The target is the glycine betaine monooxygenase reductase subunit (bmoB) from Chromohalobacter israelensis.

Target sequence: MTQNFFNPVTTQTWTNGRHNVRCVKVIQETWDVRTFCFMADQPVLFFFKPGQFVTLELEIDGEAVMRSYTISSSPSVPYSFSITVKRLPDGRVSNWLHENLQVGSELVVHGPVGDFNVIDYPADKVLMLSGGVGVTPLMSMTRWFFDTNANVDLQFVHSARTPRDIIFHRELEHIFSRIPDFRLHIVCERGDESGEPWAGFRGYLAQAMLELMVPDYLEREIFCCGPTPYMKAVKQVLKSNGFDMSHYHEESFGATPADVRADVEELAEQAEAEMEAVDTADMLQVEFSNSGKSIRIMPEETVHAAAAKLGLHIPKACGMGICGTCKVKKLAGEVTMEHNGGITEEDEADGYILSCCSTPKSHVAIEF

Starting nanobody, numbered sequentially along the chain: EVQLVESGGRLVRTGGSLRLSCAASGFTFDYYSMGWFRQAPGKEREVVADISSEGGYTWHADFVKGRFTISRDNAKNTVYLQMNSLKPEDTAVYYCAREDDEYFGEYDHWGQGTQVTVSS

All structures and changes in binding described here come from computation, not from measurement.

Round 1. What do Phe27Arg, Asp101Ser and Phe104Trp do to the starting nanobody? In CDR1, Phe27 grazes target Asp90. In CDR3, Asp101 forms a salt bridge with target Lys86 and touches Leu88, while Phe104 rests on target Val133, Gly226 and Pro227.

Prediction: Affinity is expected to stay about the same, so the start remains the running best. Trp104 covers more of the target, but Ser101 gives up the salt bridge and Arg27 makes no lasting contact. Gains and losses may cancel.

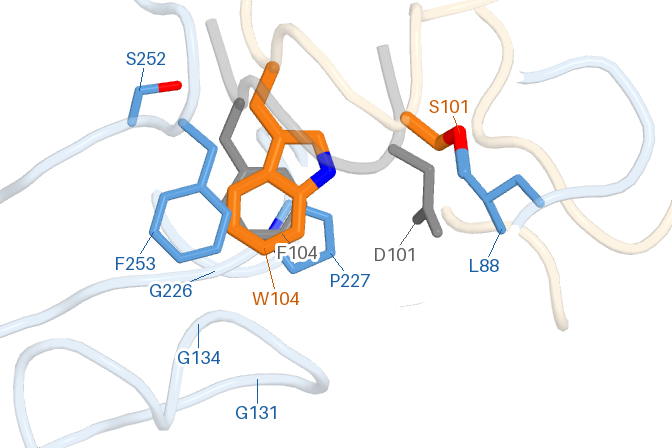
Phe104Trp and Asp101Ser, with old side chains gray, new ones orange, and target residues including Leu88, Gly226 and Phe253 blue. In every panel, a dashed line is a polar contact in that particular model; the text goes by what most predictions agree on, which may be fewer bonds.

Round 2. How do Glu54Gly, Gly56Trp and Tyr103Ser fare? In CDR2, Glu54 pairs with target Arg161 and Arg190, and Gly56 brushes target Tyr204. In CDR3, Tyr103 lies against target Arg67, Ser68 and Gly254.

Prediction: The variant is probably inferior by the score and is dropped. Trp56 settles against target Tyr204, and Ser103 hydrogen-bonds to target Arg67 and Arg261. These contacts may not repay the lost salt bridges and tyrosine packing.

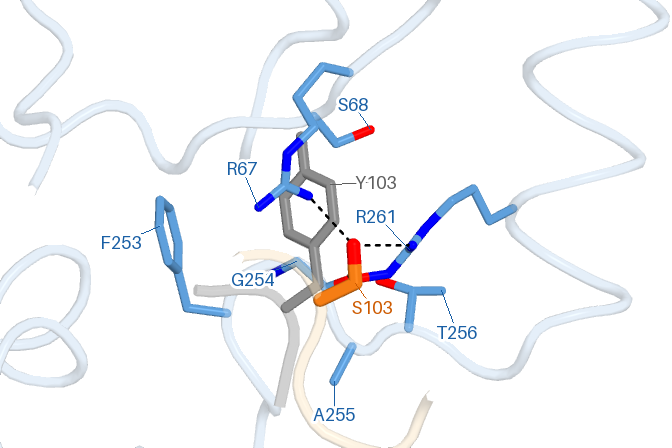
Tyr103Ser beside target Arg67, Ser68, Gly254 and Arg261.

Round 3. What follows from Gly35Ser, Ser53Trp, Asp101Ser and Tyr103Glu? Gly35 in CDR1 and Ser53 in CDR2 have no regular target partner. Asp101 contacts target Lys86 and Leu88, and Tyr103 contacts target Arg67, Ser68 and Gly254.

Prediction: The predicted affinity is higher, and all four mutations enter the running best. Trp53 leans on target Arg161 and Pro227 and hydrogen-bonds to Glu189, while Glu103 bonds to the backbone of target Thr256. Filling unused space with tryptophan plausibly outweighs the salt bridge lost at 101, though no mutation is tested alone.

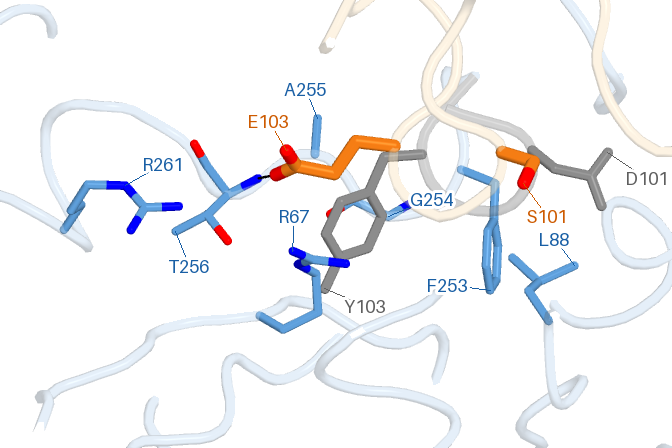
Tyr103Glu and Asp101Ser with target Arg67, Leu88 and Thr256.

Round 4. What happens with Ser52Arg and Glu103His? Ser52 in CDR2 sits against target Pro229, and Glu103 touches target Arg67, Gly254 and Ala255.

Prediction: This design is far inferior by the score and is discarded. It cannot be placed reliably on the target, so its contacts are unknown. A long, charged arginine may not fit where serine meets the proline.

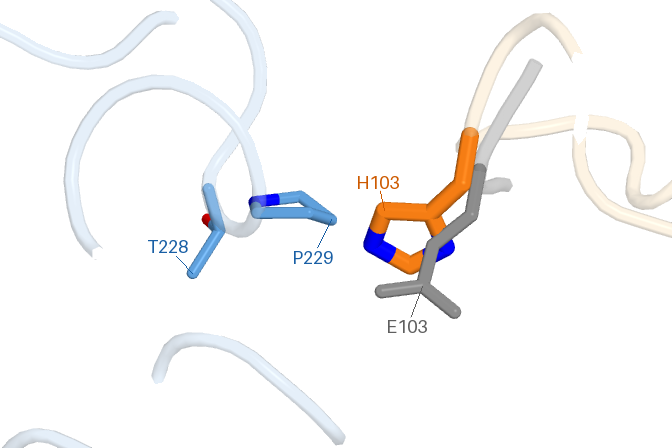
Glu103His with target Thr228 and Pro229, the old binder overlaid on the new pose.

Round 5. What if Glu103His comes with Ser52Asn and Glu106Gln? Ser52 and Glu103 start from the same contacts, and Glu106 in CDR3 has no consistent partner.

Prediction: The predicted affinity is about level, and the running best stands. Asn52 keeps the contact with target Pro229, His103 lies against target Arg67, Ser68 and Phe253, and Gln106 also reaches Phe253. Since histidine is tolerated here, Arg52 is the likelier cause of the previous result.

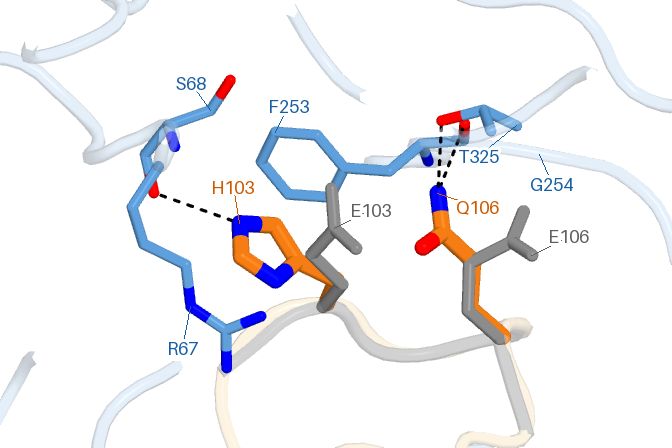
Glu103His and Glu106Gln near target Arg67, Ser68 and Phe253, the old binder overlaid on the new pose.

Round 6. How does Glu103His combine with Phe104Tyr? Glu103 lies along target Arg67, Gly254 and Ala255. Phe104 occupies the patch around target Val133, Gly226 and Pro227 and shares a backbone hydrogen bond with Phe253.

Prediction: Slightly superior by the score, the pair is carried forward. His103 hydrogen-bonds to target Arg67 and the Ser68 backbone, and Tyr104 trades the Phe253 bond for one to the Val133 backbone. Binder Glu102 also engages target Tyr69. Any of these polar contacts could supply the small gain.

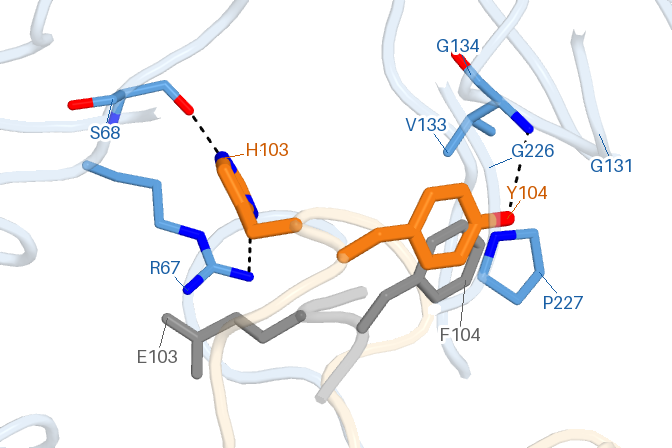
Phe104Tyr and Glu103His among target Arg67, Ser68, Val133 and Pro227.

Round 7. What is the effect of Ser33Ala, Ser52Asn and Tyr104Phe? Ser33 in CDR1 and Ser52 both touch target Pro229, while Tyr104 bonds to the backbone of target Val133.

Prediction: The predicted affinity is slightly lower, so none is kept. Ala33 and Asn52 still meet Pro229, and Phe104 exchanges the Val133 bond for a backbone bond to target Phe253. The contacts offer no clear explanation for the dip.

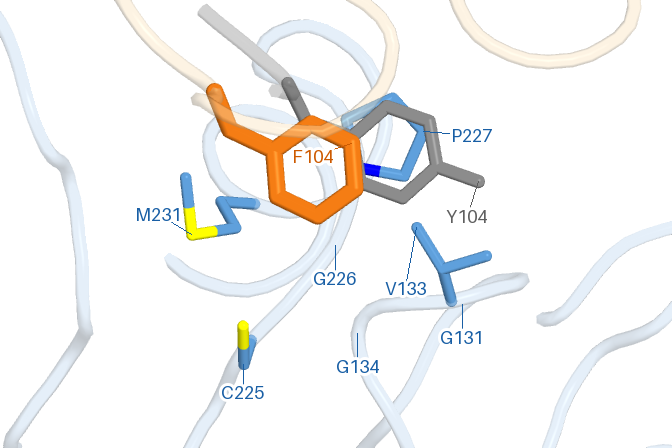
Tyr104Phe with target Val133, Cys225, Gly226 and Pro227.

Round 8. Where do Phe27Arg and Tyr104Trp lead? Phe27 rests on target Asp90, and Tyr104 sits on target Val133, Gly226 and Pro227.

Prediction: The result is inferior by the score and is set aside. Arg27 leaves Asp90, and Trp104 touches more residues but loses the Val133 hydrogen bond. The nanobody moves, separating its Asp100 from target Arg67 and its Glu102 from target Tyr69. The larger ring may gain surface at its neighbors' expense, although Arg27 could contribute.

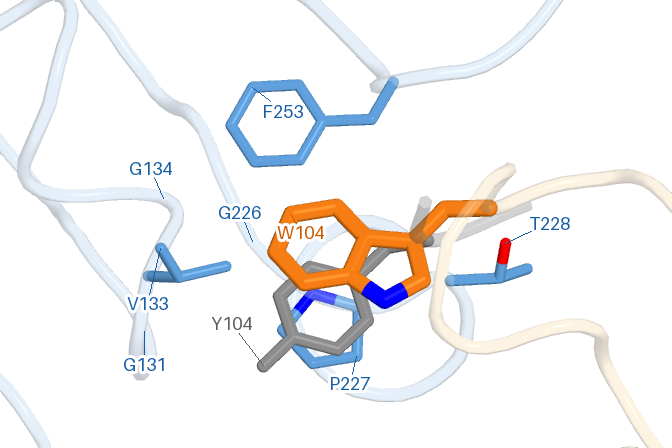
Tyr104Trp with target Val133, Gly134, Pro227 and Phe253.

Round 9. What comes of Tyr57Val, Arg98Tyr, Glu99Gln and Ser101Val? Tyr57 in CDR2 nestles among target Tyr204, Leu205, Pro229, Tyr230 and Ala233. In CDR3, Arg98 pairs with target Asp90, Glu99 hydrogen-bonds to target Thr228, and Ser101 touches target Leu88.

Prediction: The predicted affinity is far lower, and the running best is unchanged. No dependable binding arrangement emerges. Removing a well-packed ring and a salt bridge while altering a hydrogen-bond acceptor probably disturbs too much, but the blame cannot be divided.

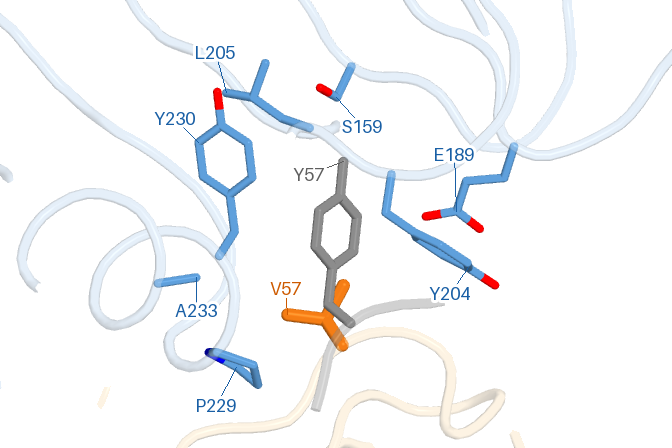
Tyr57Val with target Tyr204, Leu205, Pro229 and Tyr230.

Round 10. How does the design respond to Tyr32Gly and Trp53Tyr? Tyr32 in CDR1 hydrogen-bonds to target Asp90, and Trp53 contacts target Glu189 and Pro227.

Prediction: It roughly ties by the score, and neither mutation is adopted. Gly32 has no stable contact, and Tyr53 leans on target Arg161. The binder resettles with its Thr28 against target Pro89 and Asp90, which may compensate.

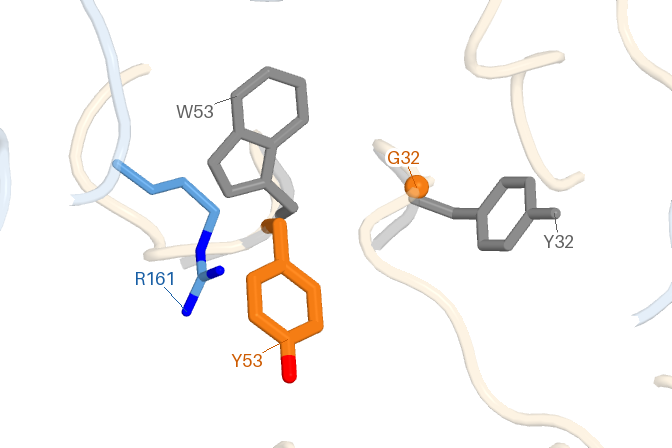
Trp53Tyr and Tyr32Gly with target Arg161, the old binder overlaid on the new pose.

Round 11. What about Glu54Asp, Gly55Ser, Glu102Asp and Tyr104Phe? Glu54 pairs with target Arg161 and Arg190, while neighboring Gly55 lacks a partner. Glu102 contacts target Arg67, Tyr69 and Leu88, and Tyr104 bonds to target Val133.

Prediction: With slightly higher predicted affinity, this becomes the running best. Asp54 keeps the Arg190 salt bridge, loses the one to Arg161 and hydrogen-bonds to target Tyr204. Asp102 retains Arg67 and Tyr69, and Phe104 loses its hydrogen bond but touches target Cys225. The shorter acid at 54 may fit better, though its effect is not isolated.

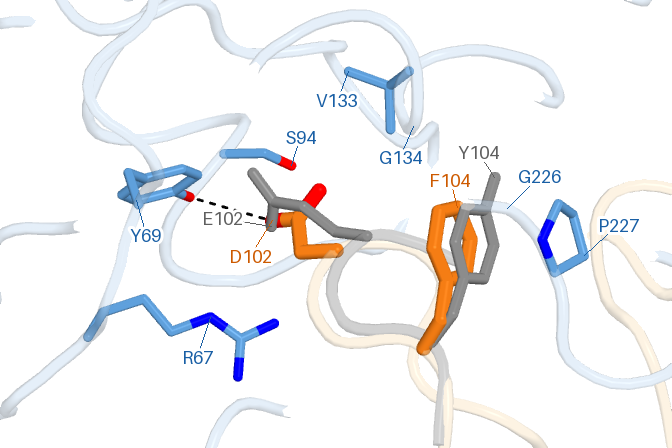
Tyr104Phe and Glu102Asp with target Arg67, Tyr69, Val133 and Pro227.

Round 12. What do Phe27Leu and Asp102Glu bring? Phe27 lies against target Asp90. Asp102 forms a salt bridge with target Arg67 and a hydrogen bond with Tyr69.

Prediction: The predicted affinity hardly changes, so neither is retained. Glu102 keeps both partners and adds target Leu88, while Leu27 only skims Asp90. The nanobody shifts, bringing its framework against target Glu266 but breaking the bond between its Tyr32 and Asp90, perhaps an even trade.

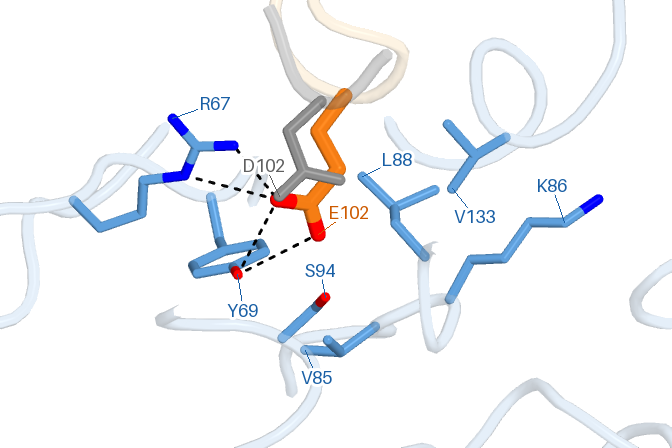
Asp102Glu near target Arg67, Tyr69 and Leu88, the old binder overlaid on the new pose.

Round 13. What if Asp102Glu is paired with Ser33Thr? Asp102 again starts beside target Arg67 and Tyr69, and Ser33 touches target Pro229.

Prediction: The two designs are comparable by the score, and the running best stays. Thr33 still meets Pro229, and Glu102 preserves the salt bridge and hydrogen bond. Position 102 appears to accept either acid.

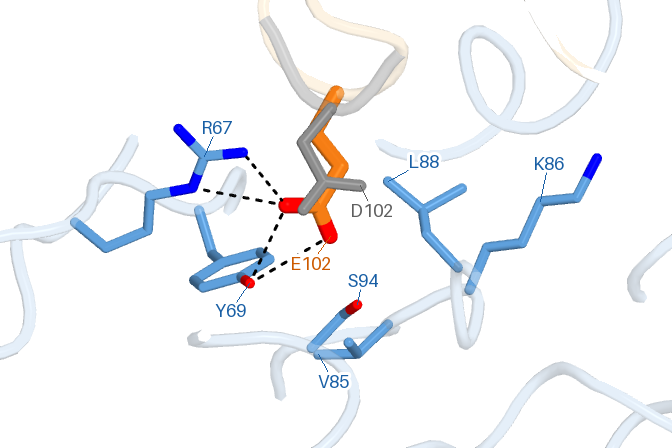
Asp102Glu with target Arg67, Tyr69 and Leu88.

Round 14. How do Phe27Arg and Trp53Tyr perform together? Phe27 touches target Asp90, and Trp53 now lies against target Arg161 and Arg190 while bonding to Glu189.

Prediction: The predicted affinity is essentially unchanged, and the mutations are left behind. Arg27 loses contact, but binder Thr28 hydrogen-bonds to Asp90. Tyr53 reproduces the tryptophan's contacts, probably because both offer a flat face for the arginines and a hydrogen-bond donor for the glutamate.

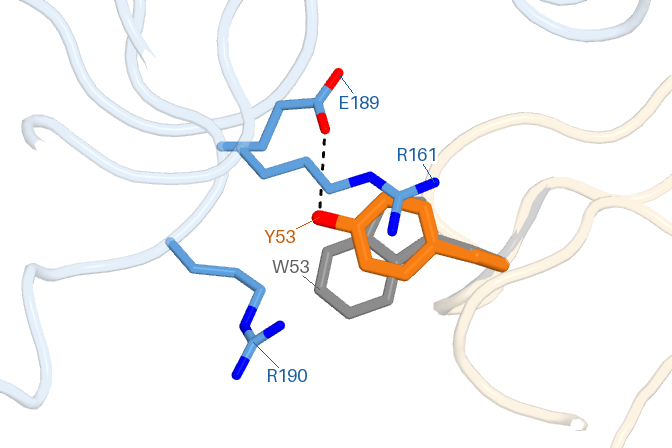
Trp53Tyr with target Arg161, Glu189 and Arg190.

Round 15. What results from Phe27Leu and Thr58Val? Phe27 rests on target Asp90, and Thr58 in CDR2 makes no persistent target contact.

Prediction: Superior by the score, this design takes over as the running best. Leu27 grazes Asp90, and Val58 still has no partner. The binder repositions so that its Thr28 hydrogen-bonds to Asp90 and its Tyr31 meets target Lys86 and Leu88. The benefit seems indirect, and since Leu27 brought no gain alongside Glu102 in round 12, it may depend on Val58 or on the combination.

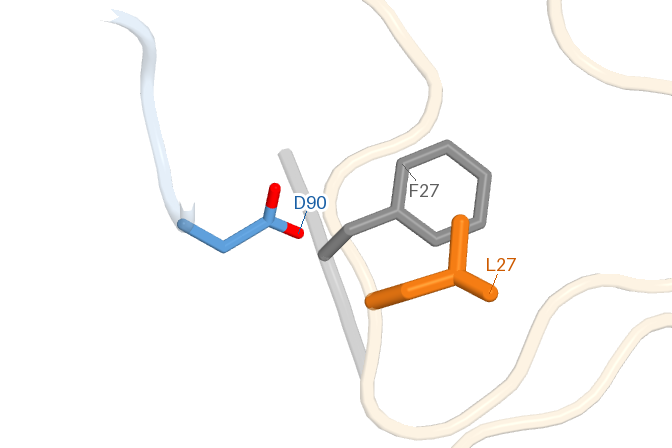
Phe27Leu beside target Asp90, the old binder overlaid on the new pose.

Round 16. What happens with Leu27Phe, Val58Thr and Asp102Gln? Leu27 lightly touches target Asp90, Val58 has no partner, and Asp102 contacts target Arg67, Tyr69 and Leu88.

Prediction: The predicted affinity is slightly lower, and the running best holds. Gln102 bonds to the backbone of target Thr84 and Lys86 but, being neutral, forfeits the Arg67 salt bridge. Phe27 returns to Asp90 as binder Thr28 loses its bonds there. Either loss could account for the decline.

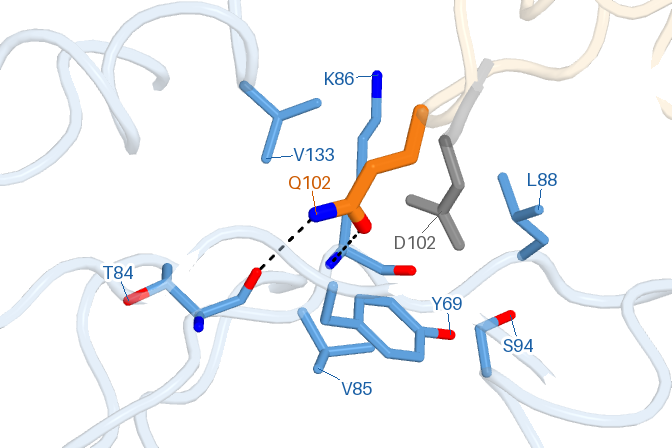
Asp102Gln with target Tyr69, Thr84, Lys86 and Val133.

Round 17. How do Tyr57His and Trp59Tyr fare in CDR2? Tyr57 sits among target Tyr204, Pro229, Tyr230 and Ala233 and bonds to the Leu205 backbone. Trp59 lies along target Lys232.

Prediction: The pair is slightly inferior by the score and is not kept. Both new rings keep the same partners, but the binder moves, weakening the contacts of its Thr28 and Tyr31 with the target. Smaller rings may fill this surface less snugly.

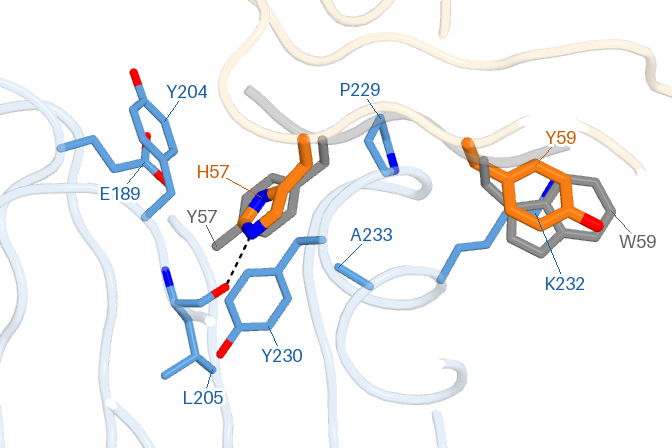
Tyr57His and Trp59Tyr with target Tyr204, Pro229, Tyr230 and Lys232.

The best design overall comes from round 15, with far higher predicted affinity than the start and a confidently modelled interface. It carries Phe27Leu, Gly35Ser, Ser53Trp, Glu54Asp, Gly55Ser, Thr58Val, Asp101Ser, Glu102Asp and Tyr103His.

Final sequence: EVQLVESGGRLVRTGGSLRLSCAASGLTFDYYSMSWFRQAPGKEREVVADISWDSGYVWHADFVKGRFTISRDNAKNTVYLQMNSLKPEDTAVYYCAREDSDHFGEYDHWGQGTQVTVSS

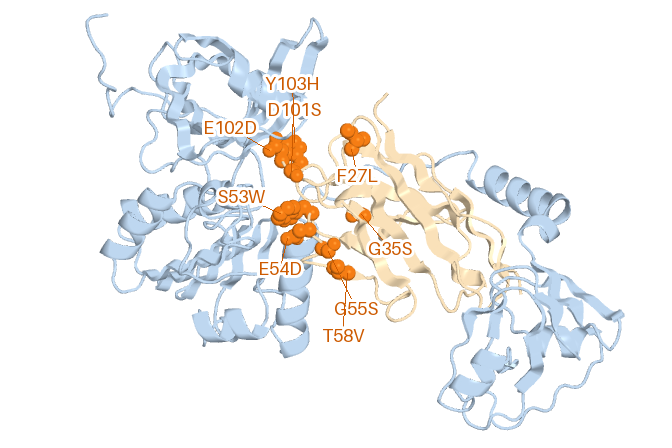
The final complex, with the target pale blue, the binder pale orange, and side chains that differ from the start as orange spheres.

In CDR2, the predictions favor an aromatic hydrogen-bond donor at 53, tryptophan or tyrosine, facing target Arg161, Glu189 and Arg190, with an acid at 54 to pair with Arg190. They also favor the large rings of Tyr57 and Trp59 against the target helix bearing Pro229 and Lys232, and small side chains at 52 and at CDR1 position 33 beside that proline.

In CDR3, the favored design pairs Arg98 with target Asp90, Glu99 with target Thr228, and acids at 100 and 102 with target Arg67. Histidine suits 103 beside target Ser68, and phenylalanine or tyrosine suits 104 on target Val133, Gly226 and Pro227. In CDR1, Thr28 and Tyr31 hold the target loop from Lys86 to Asp90, an arrangement favored when Leu27 and Val58 come together.

The predictions argue against arginine at 52 and against replacing Tyr57, Arg98, Glu99 and Ser101 at once. Designs with tryptophan at 56 or 104 add contacts without raising predicted affinity, so extra bulk seems worthwhile only where it repays the interactions given up.